The target is a bacterial DUF1858 domain-containing protein. Its binding site is a patch of helices and loops where nonpolar side chains lie among charged ones.

Target sequence: MTSSGTVVHLQSKAMDRTGITREQLETMRIKDLLDAFPETAAVLYNHFGASCFGCPAVQKERLETGVLVHQADADHFYRDVMEEIQSVRTEKLD

The starting design is a helical minibinder of 88 residues: SPAIDELIAYLEQLQGRAADAIIEQPSREAKERIADRLIELMEEQFGDDLEEYVRQGEADAADARRFLRRLAAAVERLREVVEESANN

Folding the sequences together gives this model.
């Protein structure tokens, strides 16, 4: 039962700025998030602390890894990230 | 390979932060659970990075084997941290 039909993986995924999902966020690196949605820096600071910005290596780390090593609440973290992206993009108040 | 040297430096730093997170867990079960998940994520995350570097020509097979030995050692160290901190 080997899945050798590796059809594919693209060298990078295009990120849909208006439809980002938690599943997409979970595999992003901190650098990818900040490059695509720099407005989320405050959310990262609030949940991970200032140390995530002072270490150059940390930006290669995936968001889920960061959630674990900083012991953040994953449900609230991803909700805050998605809300911040949406509020800057569309200014919706629900 | 400069790319692999940089990846090793990050691996060592992450291992330190992961060890701290394990130590801070309040019980053996919590330490085991966070360690298992962190190891899974490390293997997946670094596997993807290594594959990308090999595909781009930034690392050859010897570089890849050198990195994989360091990754295995880091994983083993995190399992040791669970046992050391849970027994105290």
């Amino acid at each position: 039962m080997t899945s050798s039909g590796t059809v594919v993986h693209l060298q990078s995924k295009a990120m849909d700025r208006t439809g980002i999902t938690r599943e997409q966020l979970e595999t992003m690196r901190i650098k990818d998030l900040l490059d695509a949605f720099p407005e989320t820096a405050a959310v990262l600071y609030n949940h991970f602390g200032a140390s995530c910005f002072g270490c150059p290596a940390v930006q290669k780390e995936r968001l889920e890894t960061g959630v674990l090593v900083h012991q953040a609440d994953a449900d609230h973290f991803y909700r805050d990230v998605m809300e911040e992206i949406q509020s800057v993009r569309t200014e919706k108040l629900d | 390979s400069p790319a692999i040297d940089e990846l090793i430096a990050y691996l060592e730093q992450l291992q330190g932060r992961a060890a701290d997170a394990i130590i801070e867990q309040p019980s053996r079960e919590a330490k085991e659970r966070i360690a298992d998940r962190l190891i899974e994520l490390m293997e997946e995350q670094f596997g993807d990075d290594l594959e990308e570097y090999v595909r781009q020509g930034e690392a050859d097979a010897a570089d890849a084997r050198r990195f994989l030995r360091r990754l295995a050692a880091a994983v083993e160290r995190l399992r040791e941290v669970v046992e050391e901190s849970a027994n105290n």

At the outset, the binder's first helix lies against the target's A57, E61, T65 and V69, and its second against R29, R62, E64, T65 and L68. Nothing here has been measured: all structures and binding effects are computed. Each round edits the binder and is compared with the baseline, the best design so far.

What do Q13→D in the first helix and R55→L in the second do? They give a predicted gain and form the new baseline. Position 13 only grazes the target's V58 before and after, and position 55 has no lasting contact. A salt bridge appears between binder E52 and target R29, but neither edit can be credited alone.

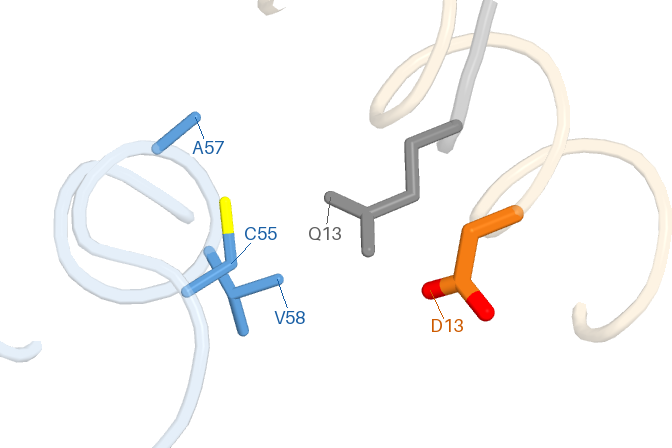
Q13→D near the target's C55, A57 and V58, with the old side chain gray, the new one orange and target residues blue. Dashes in these pictures mark polar contacts in a single prediction; the text follows the consensus of the predictions, so the two can differ.

How does the design fare with R17→V and E52→A? The predicted loss is large, and the baseline stays. R17 had paired with the target's E61, packed on V69 and hydrogen-bonded to H70, while E52 had paired with its R29 and K60. Short, uncharged replacements cannot make such salt bridges, which may be why the variant cannot be placed reliably on the target.

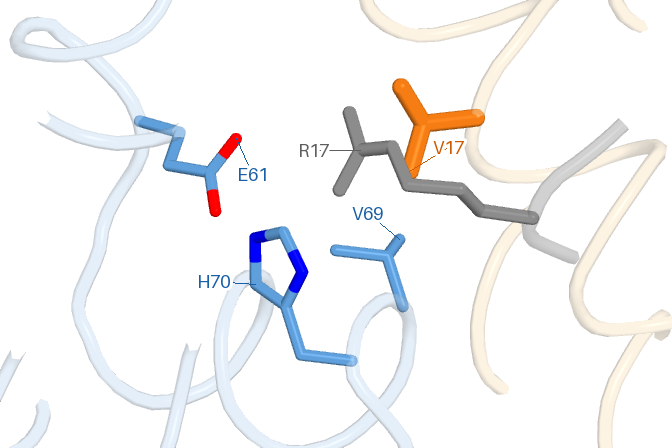
R17→V with the target's E61, V69 and H70.

What follows from R17→L with Q45→N? This is expected to be a weaker binder and is set aside. Leucine still packs on the target's V69 but gives up the polar links to E61 and H70. In the second helix, the shorter N45 stays with the target's R62 and loses the hydrogen bond to T65. Binder D48 and E52 also lose salt bridges, so several causes are possible.

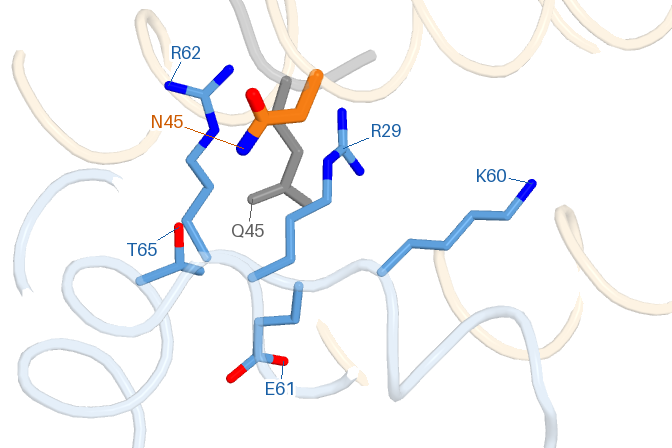
Q45→N among the target's R29, K60, E61, R62 and T65.

What happens with Q15→F and I34→F? The predicted effect is positive, and both edits join the baseline. Position 15 stays clear of the target. In the second helix, I34 only brushed the target's L68, whereas F34 packs against it. A larger nonpolar surface meeting leucine is a plausible reason, though the edits are not tested separately.

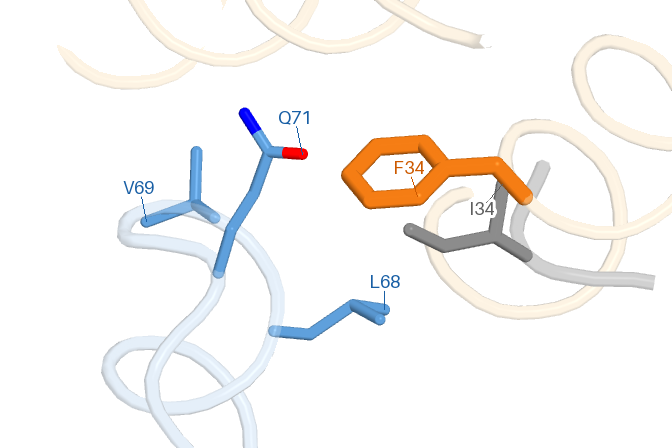
I34→F beside the target's L68, V69 and Q71.

Where do L7→Q and F34→I leave the design? Predicted binding is about level, so neither is kept. Position 34 slips back to a faint touch on the target's L68, while Q7 in the first helix now packs on the target's K60. These changes may offset each other, or the ring at 34 may matter only modestly.

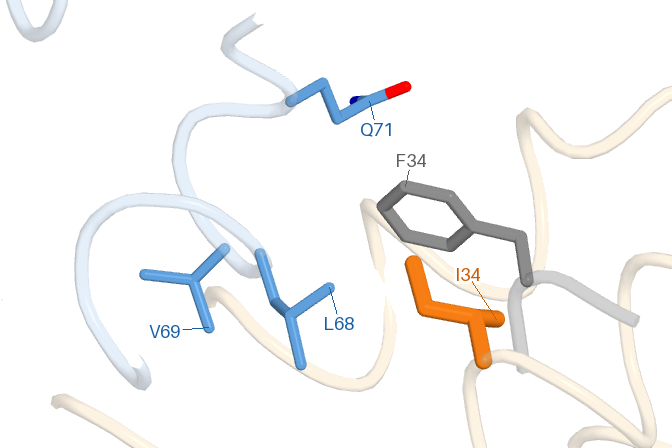
F34→I beside the target's L68, V69 and Q71.

What is the effect of Y10→W with R37→K? A large predicted loss rules the pair out. W10 still packs on the target's A57 and E61, but the hydrogen bond from tyrosine to E61 is gone. K37 keeps the packing on the target's L68 without arginine's salt bridge to E64. Similar side chains can thus preserve packing and still miss a polar partner.

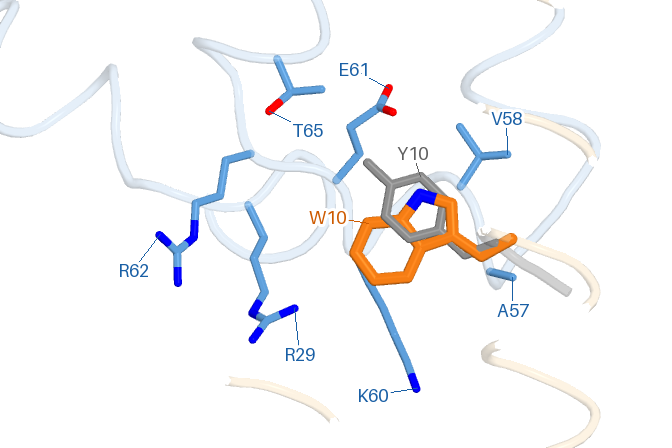
Y10→W with the target's A57, V58, K60 and E61.

How do A9→R and F34→M compare with the baseline? They bring a predicted loss and are dropped. Position 9 loses its faint contact with the target's A57, and flexible methionine only skims L68, where the ring had packed. Looser packing could contribute, as could the added positive charge.

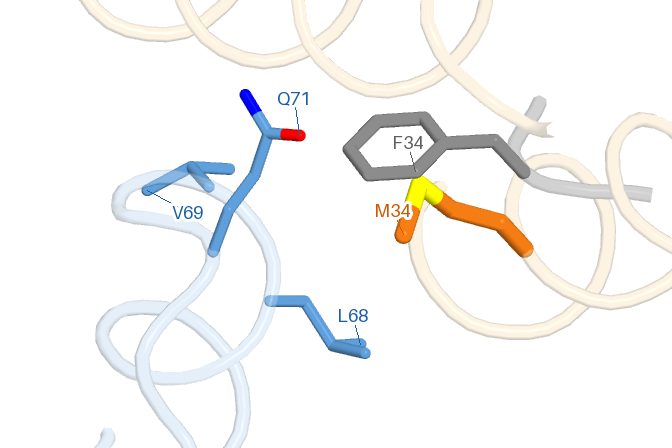
F34→M beside the target's L68, V69 and Q71.

What comes of P26→D and D63→E? Predicted binding hardly moves, and the baseline stands. These positions, in a binder loop and the third helix, make no sustained target contact with either the old or the new side chains.

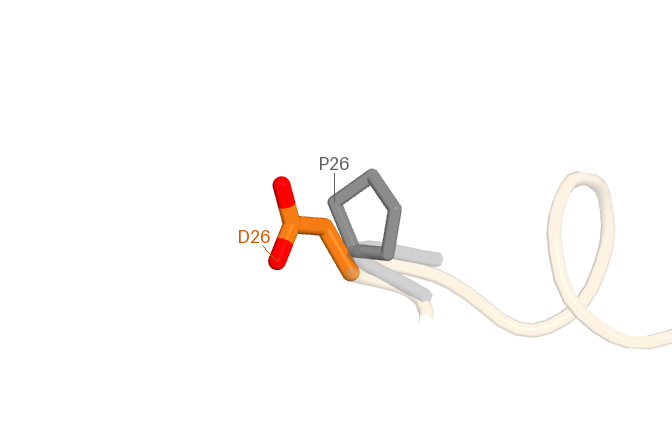
P26→D, with no target residue close enough to draw.

What do Y10→K and D13→A do together? The design is expected to be a far weaker binder and is discarded. No dependable pose emerges, so only the old contacts can be read. D13 merely grazed the target's V58, while Y10 packed on A57, V58 and E61 and hydrogen-bonded to E61, making the tyrosine the likelier source of the loss.

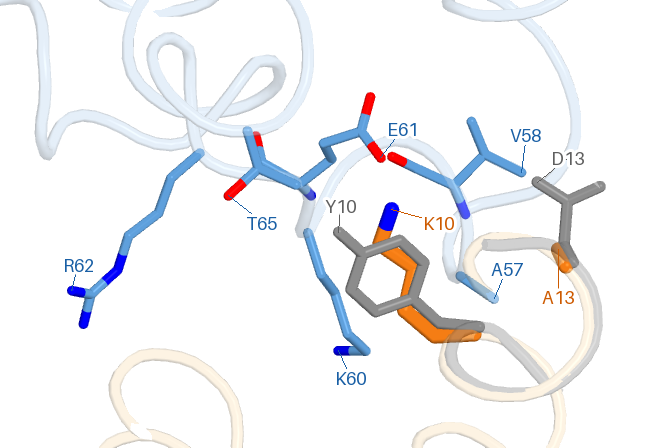
Y10→K and D13→A, laid onto the baseline's pose, near the target's A57, V58, K60 and E61.

How does the binder respond to D13→S and E44→S? The predicted effect is neutral, and neither is adopted. Before and after, position 13 hardly reaches the target's V58, and position 44 its R62. Such marginal contacts seem not to need a negative charge.

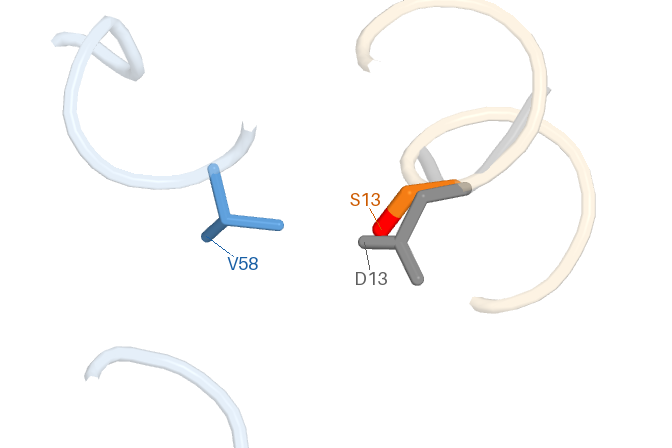
D13→S near the target's V58.

What changes with M42→I and E76→D? The design is expected to bind much like the baseline, which stays. Neither position, in the second and third helices, holds a contact with the target. Elsewhere, binder Y10 and D13 gain packing and E52 loses its salt bridge, with no clear net effect.

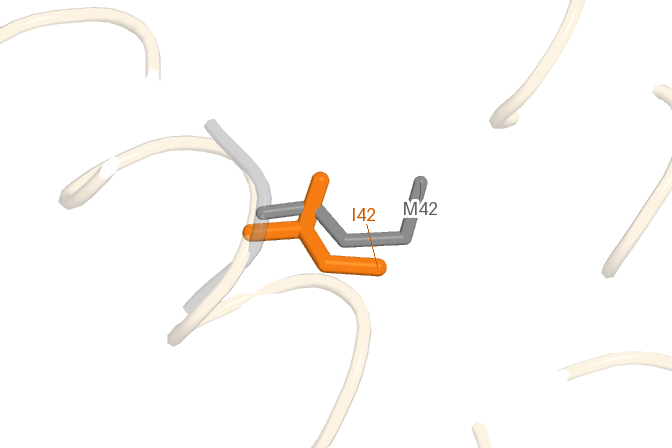
M42→I, with no target residue close enough to draw.

What does Y10→R do by itself? Its predicted effect is strongly negative, so tyrosine remains. Arginine packs on the target's A57 and K60, but loses the hydrogen bond to E61 and brings a positive charge close to R29 and K60. Repulsion probably adds to the cost of removing the ring and hydroxyl. This single edit shows that position 10 matters in its own right.

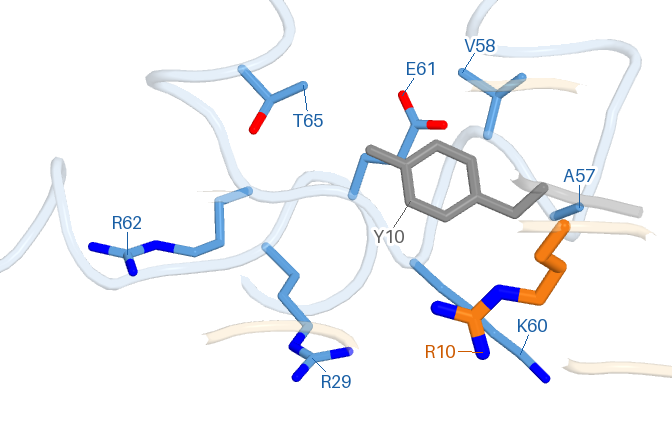
Y10→R among the target's R29, A57, K60 and E61.

What results from Y10→N with R17→Y? The predicted loss is again large, and both are rejected. The small N10 packs only on the target's A57. Y17 spreads over the target's S51, V58, V69 and H70 but makes no salt bridge. Both positions lose their hold on the target's E61, and the wider packing apparently cannot compensate.

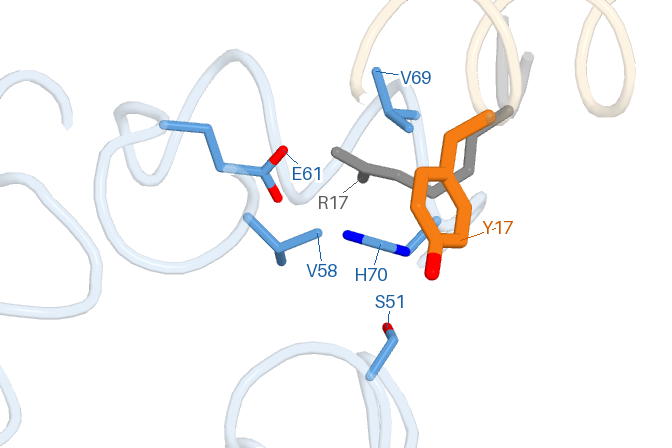
R17→Y with the target's S51, V58, E61, V69 and H70.

What about R37→H alone? No real change is predicted, and R37 is retained. Histidine keeps the packing on the target's L68 and loses the salt bridge to E64. That bridge therefore looks dispensable, which suggests that Y10→W drove the loss when it was paired with R37→K.

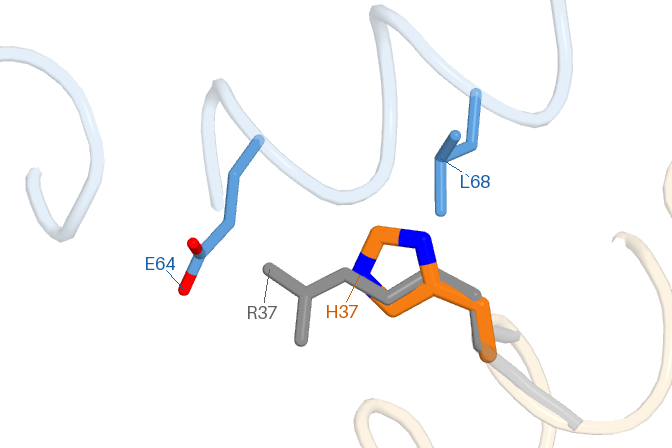
R37→H with the target's E64 and L68.

How does A9→L play out? The predicted effect is negligible, so the edit is left behind. Alanine only brushed the target's A57, and leucine makes no lasting contact. Extra nonpolar bulk seems to find no partner here.

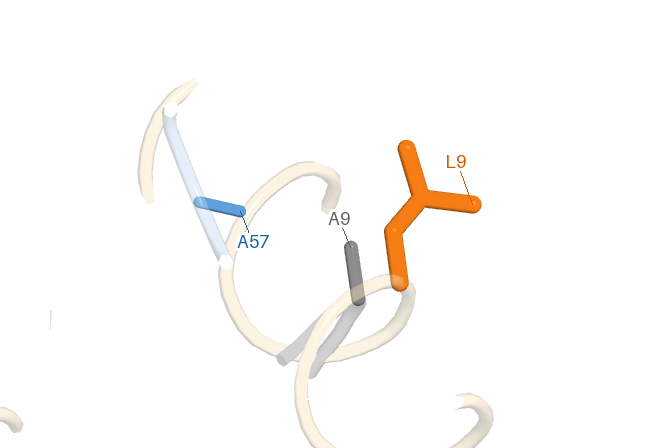
A9→L near the target's A57.

What happens with Y10→T and D13→N? A much weaker binder is expected, and the baseline holds. T10 packs on the target's A57 but no longer on V58 or E61, while N13 only skirts C55, A57 and V58. Threonine has a hydroxyl too, but probably lacks the reach to deliver it to the target's E61.

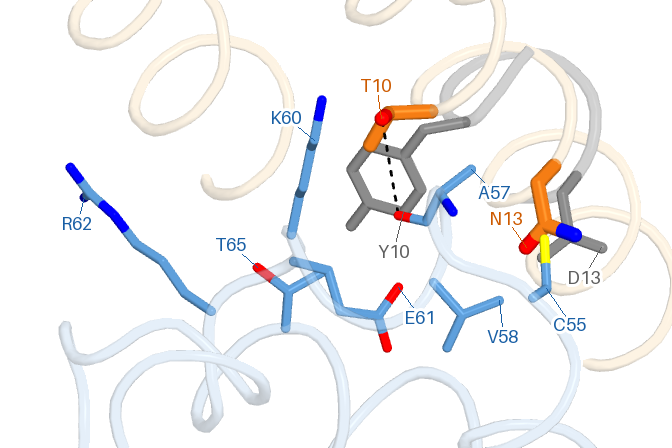
Y10→T and D13→N near the target's C55, A57, V58 and E61.

How do A18→W and D49→Y fare? Their predicted effect is sharply negative, and neither is carried forward. The variant has no trustworthy pose. A18 lay just within reach of the target's V69, so tryptophan may crowd that spot, and Y49 cannot replace the salt bridge from D49 to the target's R29. Either could be responsible.

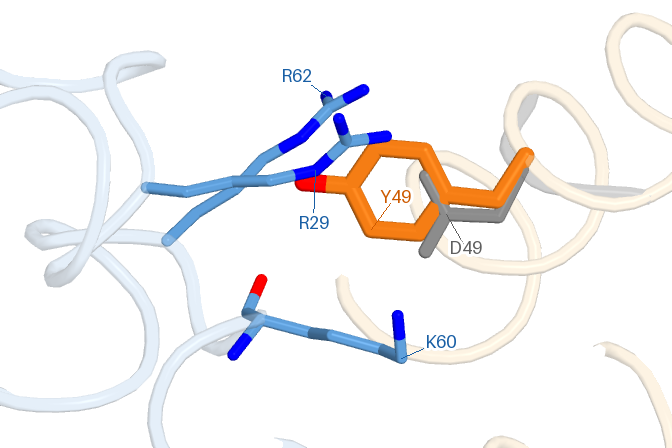
D49→Y, laid onto the baseline's pose, near the target's R29, K60 and R62.

What does Q45→Y do alone? It yields a predicted gain and becomes the baseline. Glutamine packed on the target's R62 and hydrogen-bonded to T65. Tyrosine keeps the R62 packing, adds T27 and hydrogen-bonds to E64 instead. A broad ring with a polar tip appears to suit this mixed surface, even though binder D48 loses its salt bridge to the target's R62.

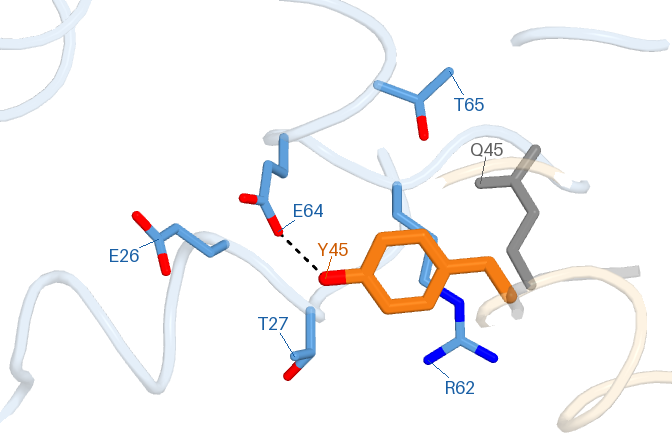
Q45→Y among the target's E26, T27, R62, E64 and T65.

What is the effect of E52→D? Predicted binding is essentially unchanged, and E52 stays. The shorter aspartate keeps the charge but loses the salt bridge to the target's R29. That bridge seems to add little, perhaps because binder D49 also pairs with that arginine.

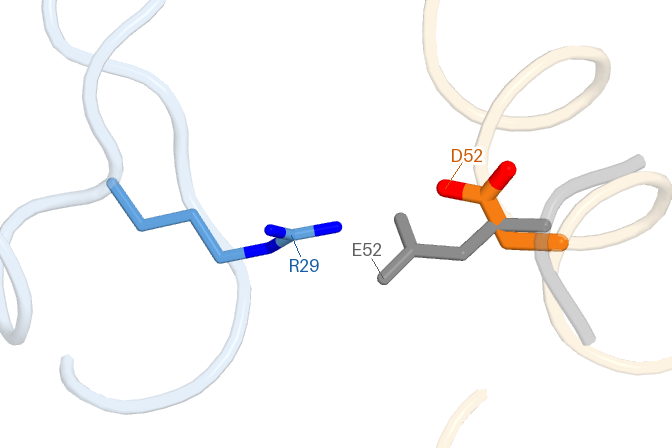
E52→D near the target's R29.

The best design overall carries Q13→D, Q15→F, I34→F, Q45→Y and R55→L. It has a confidently modelled interface and is expected to be a much stronger binder than the start.

Final sequence: SPAIDELIAYLEDLFGRAADAIIEQPSREAKERFADRLIELMEEYFGDDLEEYVLQGEADAADARRFLRRLAAAVERLREVVEESANN

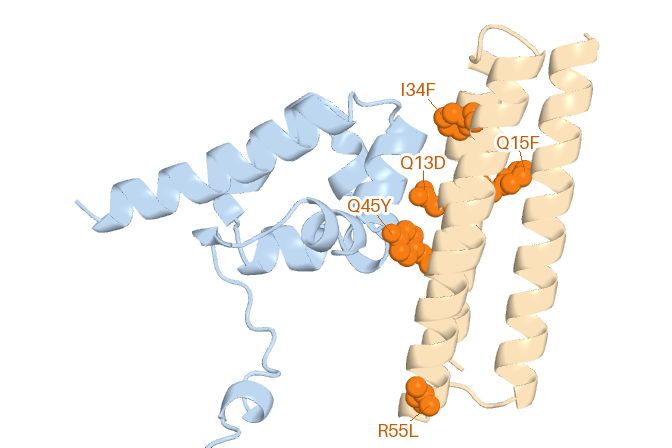
The final complex, with the target pale blue, the binder pale orange and side chains that differ from the start as orange spheres.

For this target, the predictions favor two tyrosines on the binder, each combining packing with a hydrogen bond. Y10 lies across the target's P56, A57, K60 and E61 and bonds to E61. Y45 rests on the target's T27 and R62 and bonds to E64. They also favor a long, positive R17 reaching the target's E61 and V69, although it was only replaced alongside other edits.

Binder L14, L38 and L41, never edited, supply nonpolar packing around the target's T65, L68 and V69, joined by F34, whose own benefit is less certain. Acidic D49 faces the target's R29 and R62, while the salt bridges from binder positions 37 and 52 appear optional.

The clearest thing to avoid is replacing Y10, since every variant that does so brings a large predicted loss, whether the substitute is small, bulky or positive. The predictions also caution against removing the charge at binder position 17, and against combining bulk at 18 with loss of the acid at 49.